# Designing a minibinder against a D-lactate dehydrogenase

A lone tyrosine stands on a helix beside an exposed strand in D-lactate dehydrogenase from Mucilaginibacter. This patch is the target of a 79-residue minibinder.

The target sequence, possibly a single domain: MKAIAYNTEPFEKEFLAKANQKKHDITLIANPLSDDTINYAAGKEAAIVFTNDGISASFIEKLAGLGIKYIVTCCSETNAIDQEAAVIYGIKISTISTDLLQEKTDNALREIADQTIKNLDLWQQNKSTTKPTPLLKTYQ

The starting binder: GYLLKIDASPYDFFFLYEYLKDKYWDDVLIYQPDYFVLEIEGNVTEEIIKKIVDDVRNSGVAKSISLYRINGDKLEKIL

In silico complex, binder last:
Amino acid sequence: MKAIAYNTEPFEKEFLAKANQKKHDITLIANPLSDDTINYAAGKEAAIVFTNDGISASFIEKLAGLGIKYIVTCCSETNAIDQEAAVIYGIKISTISTDLLQEKTDNALREIADQTIKNLDLWQQNKSTTKPTPLLKTYQ
Amino acid sequence: GYLLKIDASPYDFFFLYEYLKDKYWDDVLIYQPDYFVLEIEGNVTEEIIKKIVDDVRNSGVAKSISLYRINGDKLEKIL
């Protein structure tokens, strides 16, 4: 899966790169997600946004327009990602606890990296499925 | 490993990062630890790092480059 990771610290990038071991094609940049950097997501399927600021409906629309289908983020409930916009534009979201991101211990950074890679693995596996899932999920 | 500082526009730097990451996928691990800097890790031979520097020079978009070898917590300027 092709992905871009925004607003990552040097040590976060190292843990993420080591956990990924080139399994996914992840571009790891220091720049935050903004109007000036959103176009770097062009040609990517997933965006990883390590910030507490949330992700607006406008940015979700723009990411979807660039081909993003998956987001891993660490938004608080107050600054949450716009989940309604994500549903409208067909984007799947996974949220990592902001408490882990704020700890900055080696164990916390490894856990964040492992969860991020696990989400990309699951989405890549589901993307490769050639048949729809049985209708049992329609009752949830 | 190595740090490669590239003095270029933001868009040209991003293009070079993506280009080098793709071209040297099987040889090295490349990521951006800071603005306008690439870190190059793995089994980086002198031959591979020279090819990377030459590719950046030959791109025509870098105003200057600086190369540092990482020795523990110290940097040795190579270029």
């Amino acid at each position: 899966m092709k992905a871009i990771a925004y607003n990552t610290e040097p040590f976060e990038k190292e843990f993420l790169a080591k956990a990924n071991q080139k399994k996914h094609d992840i571009t790891l940049i220091a720049n935050p997600l903004s109007d000036d950097t959103i176009n770097y997501a062009a040609g990517k399927e997933a965006a990883i946004v390590f910030t507490n600021d949330g992700i607006s409906a406008s940015f979700i629309e723009k990411l979807a327009g660039l081909g993003i289908k998956y987001i891993v983020t660490c938004c608080s409930e107050t600054n949450a990602i716009d989940q309604e916009a994500a549903v409208i534009y067909g984007i799947k979201i996974s949220t990592i606890s902001t408490d882990l991101l704020q700890e900055k211990t080696d164990n916390a950074l490894r856990e964040i990296a492992d969860q991020t890679i696990k989400n990309l693995d699951l989405w890549q596996q589901n993307k490769s499925t050639t048949k729809p899932t049985p209708l049992l999920k329609t009752y949830q | 490993g190595y740090l490669l500082k590239i003095d270029a526009s933001p868009y040209d730097f991003f293009f070079l990062y993506e280009y080098l990451k793709d071209k040297y996928w099987d040889d090295v691990l490349i990521y951006q630890p800071d603005y306008f800097v690439l870190e190059i890790e793995g089994n980086v031979t002198e031959e591979i790092i020279k090819k990377i520097v030459d590719d950046v020079r030959n791109s025509g978009v870098a105003k200057s480059i600086s190369l540092y070898r990482i020795n523990g917590d110290k940097l040795e300027k190579i270029l």

Every structure, gain and loss described here is a computational estimate, not a measurement. Each design alters the working design, the best so far, and is compared with it. Residues belong to the binder unless marked as the target's.

## Design 1: F15R

Problem: Phe15, in the first helix, has no steady target contact. If only gains in predicted binding count, does F15R qualify?

Solution: It doesn't; predicted binding falls, and the start is kept. The complex cannot be placed with confidence, which the contacts don't explain.

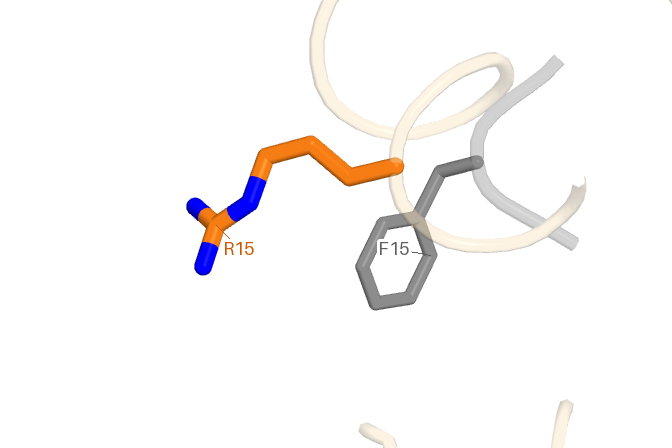
F15R, with no target residue near enough to draw; close-ups show old side chains gray, new ones orange and target residues blue. Only one of the repeated predictions is pictured each time, with dashes for its possible hydrogen bonds; the text goes by what most predictions agree on, which may be fewer bonds.

## Design 2: I30L and N43D

Problem: Neither Ile30, in the second strand, nor loop residue Asn43 holds a steady contact. Do I30L and N43D compromise predicted binding?

Solution: No, they improve it, and both are kept. Leu30 grazes target Leu28, while Asp43 stays unengaged. Tyr31 gains a hydrogen bond to target Thr8's backbone and packs against target Pro10 and Ile29, although Phe14, Tyr17 and Leu29 lose some packing. The strand may sit better, but neither change can be credited alone.

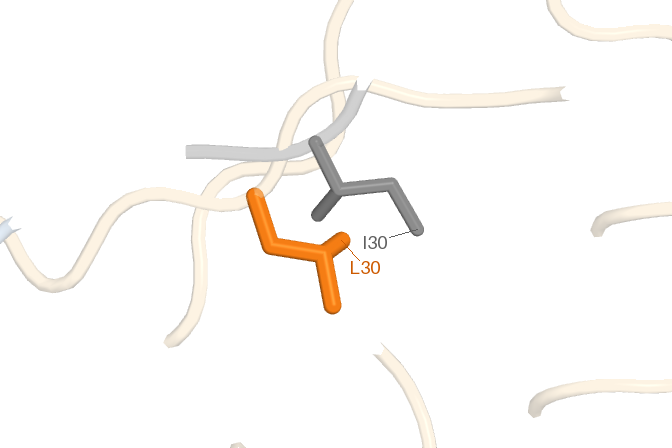
I30L, with no target residue in range.

## Design 3: P10Q and F15R

Problem: In the first helix, Pro10 brushes target Tyr40 and Phe15 lacks a steady partner. Would adopting P10Q and F15R improve modelled binding?

Solution: Yes, and this becomes the working design. Gln10 packs against target Tyr40 and hydrogen-bonds to it and to target Asp36's backbone, bonds that proline cannot donate. Gln32 gains a bond to target Asn31. Arg15 finds no partner and fared poorly alone, but without a test of P10Q by itself, the gain belongs to the pair.

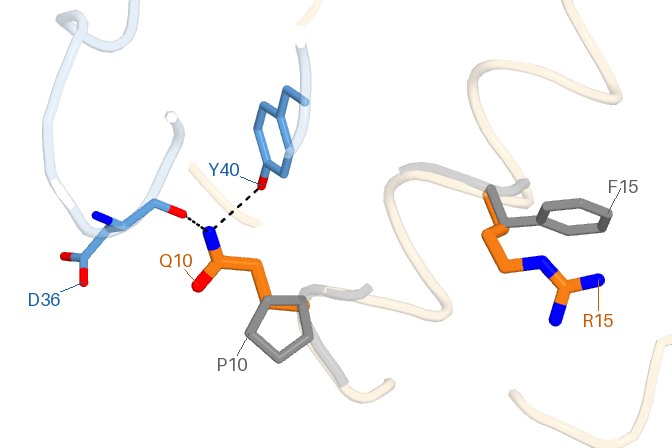
P10Q and F15R, with target Asp36 and Tyr40.

## Design 4: D26M

Problem: Asp26, ending the first helix, makes a backbone hydrogen bond to target Lys22. Does D26M qualify as a predicted gain?

Solution: It doesn't; predicted binding drops sharply, with no reliable placement. Methionine has the same backbone, so that bond offers little explanation. The helix end may prefer a polar side chain.

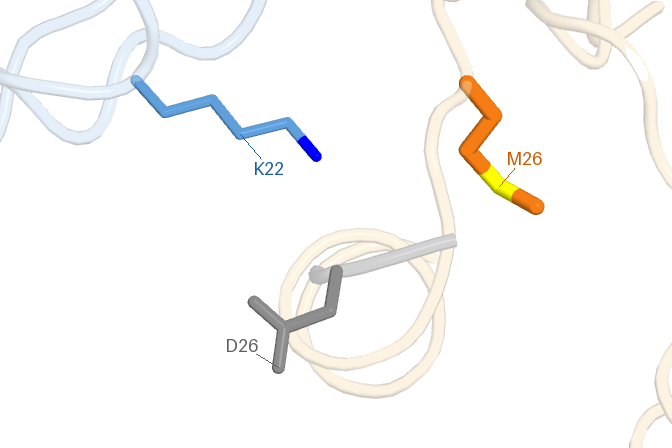
D26M overlaid on the earlier pose, with target Lys22.

## Design 5: Y31F and Q32M

Problem: In the second strand, Tyr31 bonds to target Thr8's backbone and packs against residues including target Pro10, Lys13 and Leu28. Gln32 pairs its backbone with target Leu28 and Ala30 and bonds to target Asn31. Do Y31F and Q32M compromise predicted binding?

Solution: Yes, severely, and the docking becomes uncertain. Losing both the hydroxyl and the amide plausibly removes polar anchors from this strand.

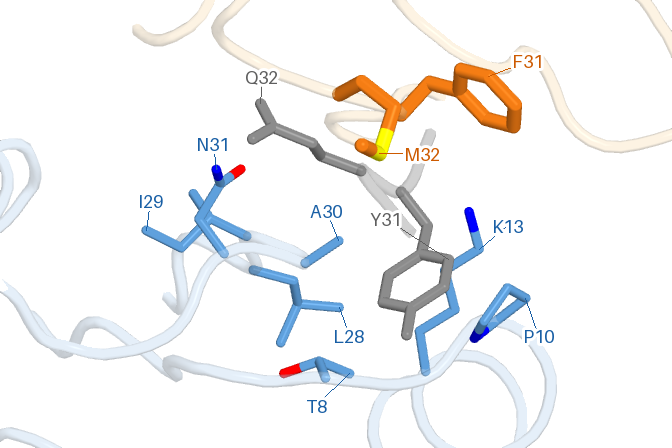
Y31F and Q32M, with target Thr8, Lys13, Leu28 and Asn31.

## Design 6: D26I and Y31F

Problem: Asp26 bonds through its backbone to target Lys22, and Tyr31 to target Thr8's backbone. Would switching to D26I and Y31F improve modelled binding?

Solution: No, it is a major setback. The binder docks differently, with Phe31 pairing its backbone with target Ile93 and Thr95, and Ile26 grazing target Asn126. Together the changes apparently weaken the original arrangement.

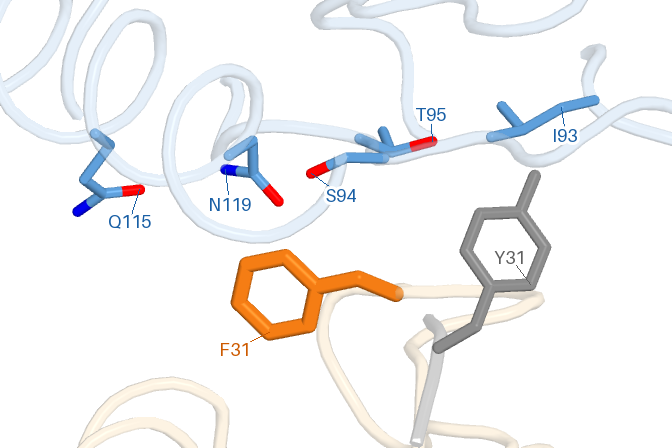
Y31F with the earlier binder overlaid on this pose, near target Ile93, Ser94 and Thr95.

## Design 7: Q10Y and K21S

Problem: Along the helix, Gln10 bonds to target Asp36 and Tyr40, while Lys21 forms a salt bridge with target Asp25 and lies against target Thr27. Do Q10Y and K21S make the cut on predicted binding?

Solution: They don't; it falls steeply, and no dependable complex emerges. Serine cannot form the salt bridge, and tyrosine may not reproduce glutamine's bonds. Either could be responsible.

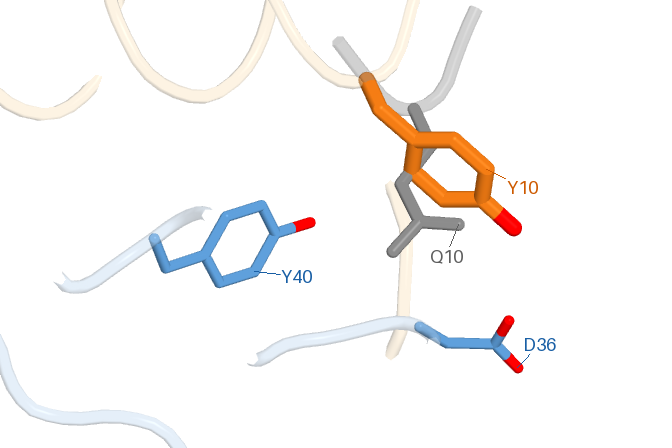
Q10Y, with target Asp36 and Tyr40.

## Design 8: L75K

Problem: Leu75, in the fifth strand, has no lasting target contact. Does L75K compromise predicted binding?

Solution: No, it is an improvement and is carried forward. Lys75 also stays off the target. The only new encounter puts Glu39 near the like-charged target Glu14, so the contacts don't explain the gain.

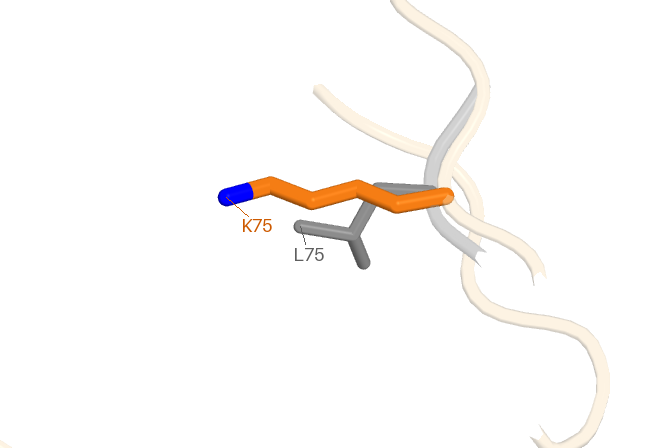
L75K, with no target residue in range.

## Design 9: F14W and E41H

Problem: Helix residue Phe14 rests on target Thr27 and Tyr40. Glu41, in the third strand, forms a salt bridge with target Lys13, near target Glu14. Would F14W and E41H improve modelled binding?

Solution: No, they set it far back. Trp14 keeps the packing and adds target Ile4, but His41 merely rests against target Lys13, and Lys21 approaches the like-charged target Lys44. Poorer charge pairing may outweigh the extra packing.

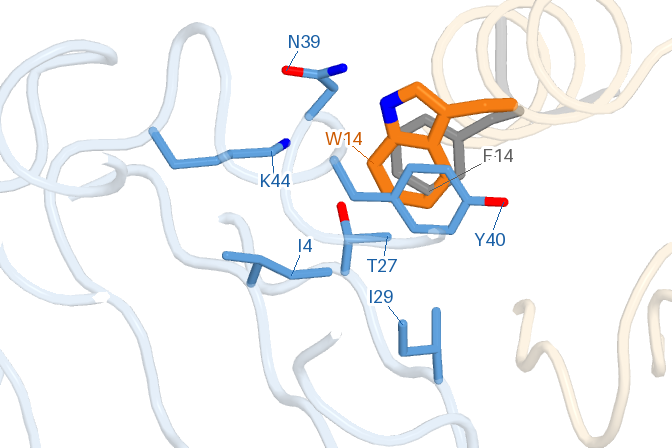
F14W, with target Ile4, Thr27 and Tyr40.

## Design 10: E18D and E41R

Problem: Helix residue Glu18 packs against and hydrogen-bonds to target Thr27, and forms a salt bridge with target Lys44. Glu41 pairs with target Lys13. Do E18D and E41R qualify as a predicted gain?

Solution: They don't; predicted binding plunges, leaving no trustworthy placement. Aspartate may be too short to reach both partners, and arginine would face a positive lysine.

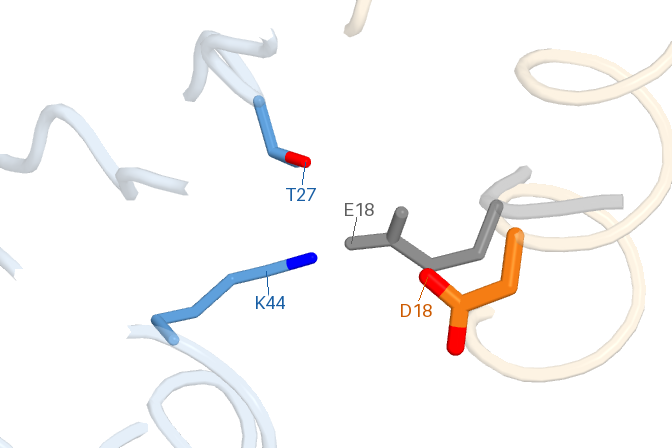
E18D overlaid on the earlier pose, with target Thr27 and Lys44.

## Design 11: E18Y

Problem: Glu18 links target Thr27 and Lys44. Does E18Y alone compromise predicted binding?

Solution: Yes, heavily, and the binder's position is unresolved. A bulky, neutral ring cannot keep the salt bridge and probably fits poorly here.

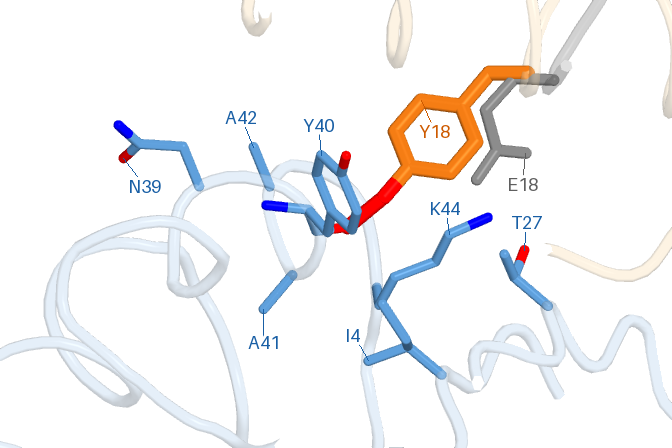
E18Y, with target Thr27, Tyr40 and Lys44.

## Design 12: D34L

Problem: Loop residue Asp34 only skims target Asn31. Would taking D34L improve modelled binding?

Solution: No, it is a large setback. Leu34 skims the same residue and little else shifts, so the contacts give no clear reason. Aspartate may help shape the loop.

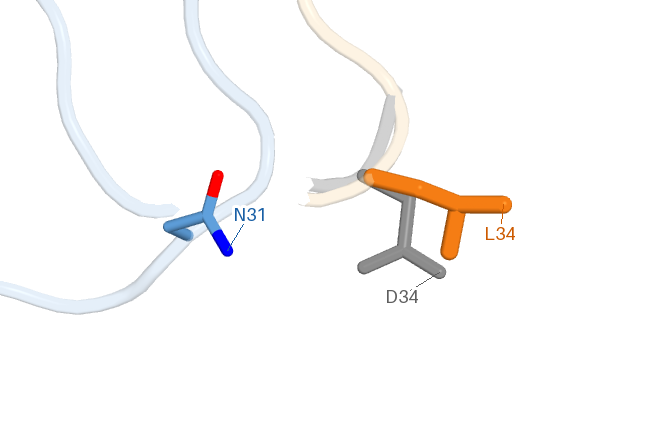
D34L, with target Asn31.

## Design 13: Q10K and Y35L

Problem: Gln10 bonds to target Asp36 and Tyr40, and loop residue Tyr35 lies against target Asn31 and Thr37. Do Q10K and Y35L pass the test of better predicted binding?

Solution: They don't; it goes far down. Lys10 forms a salt bridge with target Asp36 but loses target Tyr40, and Leu35 only brushes target Asn31 and Tyr40. The new charge pair apparently cannot replace the lost bonds and ring packing.

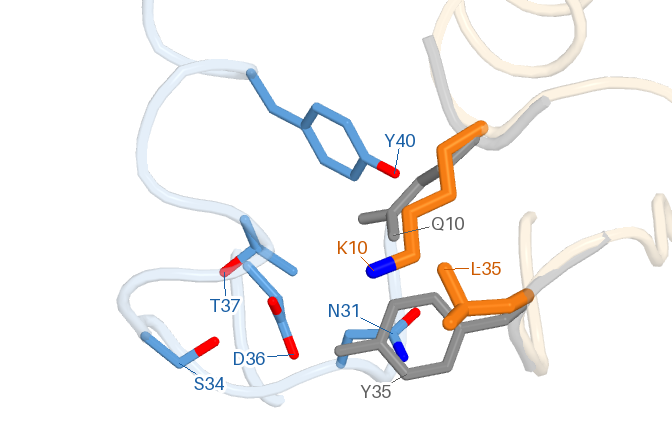
Y35L and Q10K, with target Asn31, Asp36, Thr37 and Tyr40.

## Design 14: F14L and D34I

Problem: Phe14 covers target Thr27 and Tyr40, while Asp34 grazes target Asn31. Do F14L and D34I compromise predicted binding?

Solution: Yes, greatly, with no convincing docking. Leucine may cover less surface than the ring, but a hydrophobic residue at 34 was already costly alone.

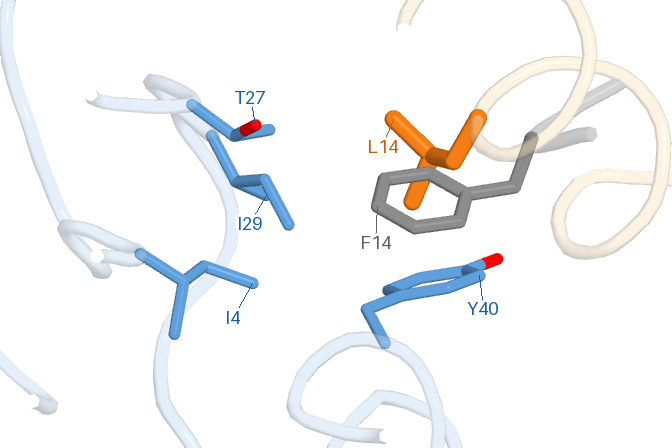
F14L, with target Ile4, Thr27, Ile29 and Tyr40.

## Design 15: Y31F and Q32L

Problem: Tyr31 bonds to target Thr8 and packs broadly, while Gln32 pairs with the target's backbone and bonds to target Asn31. Would moving to Y31F and Q32L improve modelled binding?

Solution: No, it falls far behind. Leu32 keeps the backbone pairing, but both of those other bonds vanish, Phe31 packs only against target Lys13 and Leu28, and Glu18 loses target Thr27. Backbone pairing alone seems insufficient.

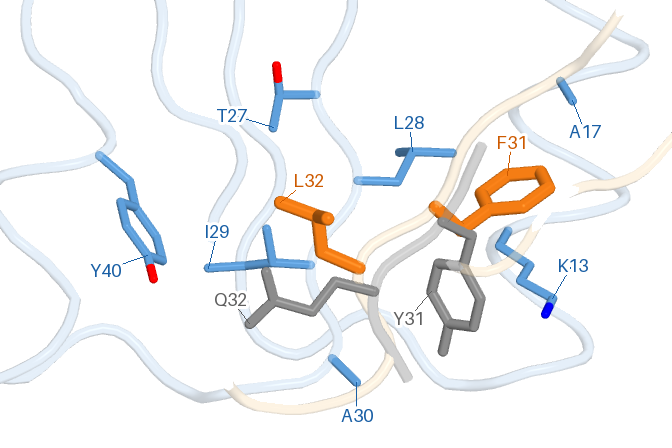
Y31F and Q32L, with target Lys13, Leu28, Ile29 and Ala30.

## Design 16: E18Y and Q32D

Problem: Glu18 holds target Thr27 and Lys44, and Gln32 lies on target Ile29 and bonds to target Asn31. Do E18Y and Q32D count as a predicted gain?

Solution: They don't; predicted binding is much weaker and the placement doubtful. E18Y does comparable harm alone, so this says little about Asp32.

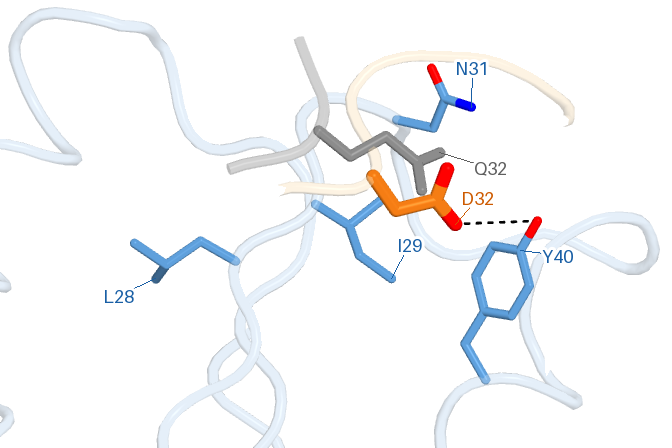
Q32D, with target Leu28, Ile29, Asn31 and Tyr40.

## Design 17: F14L and Y31L

Problem: Phe14 rests on target Thr27 and Tyr40, and Tyr31 spreads across target Pro10, Lys13 and Leu28 to Ala30. Do F14L and Y31L compromise predicted binding?

Solution: Yes, badly, and no clear arrangement is found. Leucines probably cannot replace two broad rings and a hydroxyl.

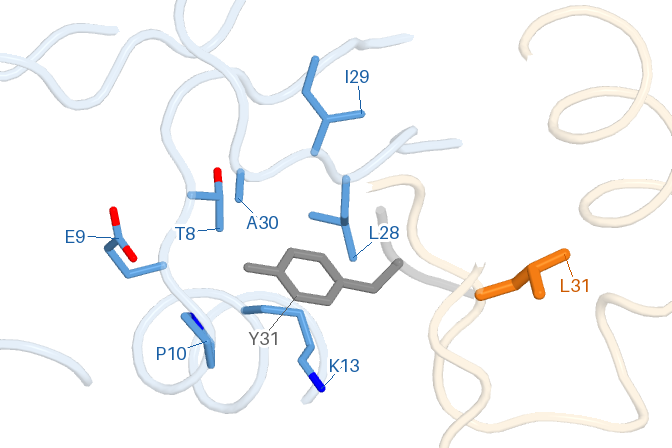
Y31L overlaid on the earlier pose, with target Thr8, Pro10, Lys13 and Leu28.

## Design 18: E18A

Problem: Glu18 reaches both target Thr27 and Lys44. Would E18A improve modelled binding?

Solution: No, it is a steep step back. Ala18 holds neither partner, Phe14 loses target Thr27, and Gln32 replaces Gln10 at target Tyr40. Glutamate appears to keep the helix seated.

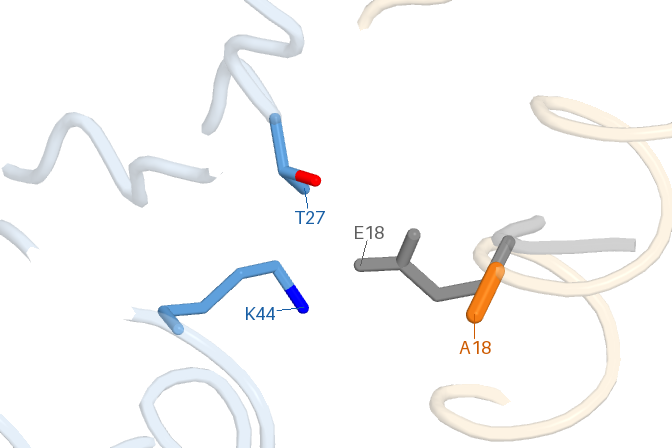
E18A, with target Thr27 and Lys44.

## Design 19: E18K

Problem: Glu18 bonds to target Thr27 and offsets the charge of target Lys44. Does E18K qualify on predicted binding?

Solution: It doesn't; the predicted loss is large. Lys18 gives up both partners and just grazes target Ala42, probably repelled by target Lys44.

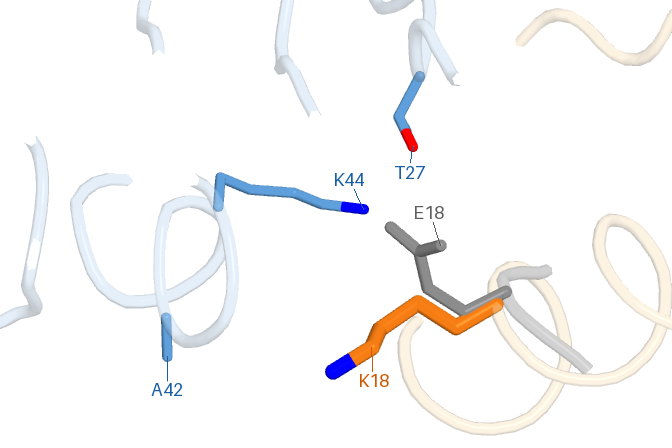
E18K, with target Thr27, Ala42 and Lys44.

## The best design

Design 8 is the best overall, with far better predicted binding than the start and a confidently modelled interface. It carries P10Q, F15R, I30L, N43D and L75K.

Its sequence: GYLLKIDASQYDFFRLYEYLKDKYWDDVLLYQPDYFVLEIEGDVTEEIIKKIVDDVRNSGVAKSISLYRINGDKKEKIL

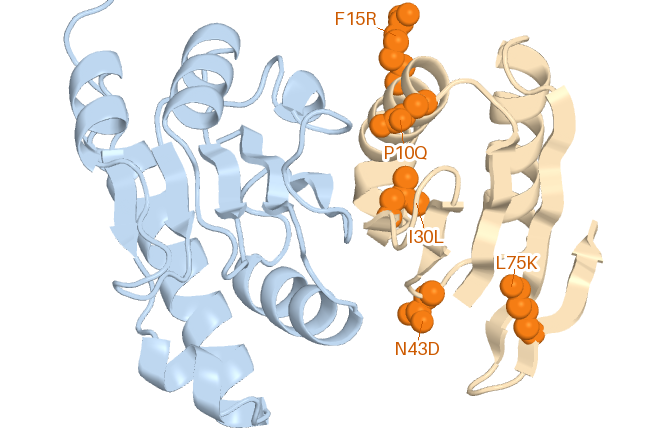
The final complex, with the target pale blue, the binder pale orange and changed side chains as orange spheres.

## What this target wants

The predictions favor a helix lying across target Thr27 and Tyr40, beside a strand that pairs with target Leu28 and Ala30. The clearest preference is for Glu18, with the length and negative charge to join target Thr27 and Lys44.

Evidence from paired changes also favors an amide at Gln10, a ring at Phe14, a hydroxyl-bearing ring at Tyr31, an amide at Gln32 and a ring at Tyr35. It supports Lys21 opposite target Asp25, and Glu41 opposite target Lys13. Tyr17 and Trp25 add packing and hydrogen bonds but remain untested.

The predictions argue against small, aromatic or positive residues at 18, and against hydrophobic replacements for Asp26 and Asp34, despite their light contacts. Every predicted gain comes from changing positions with little or no target contact while leaving the established anchors in place.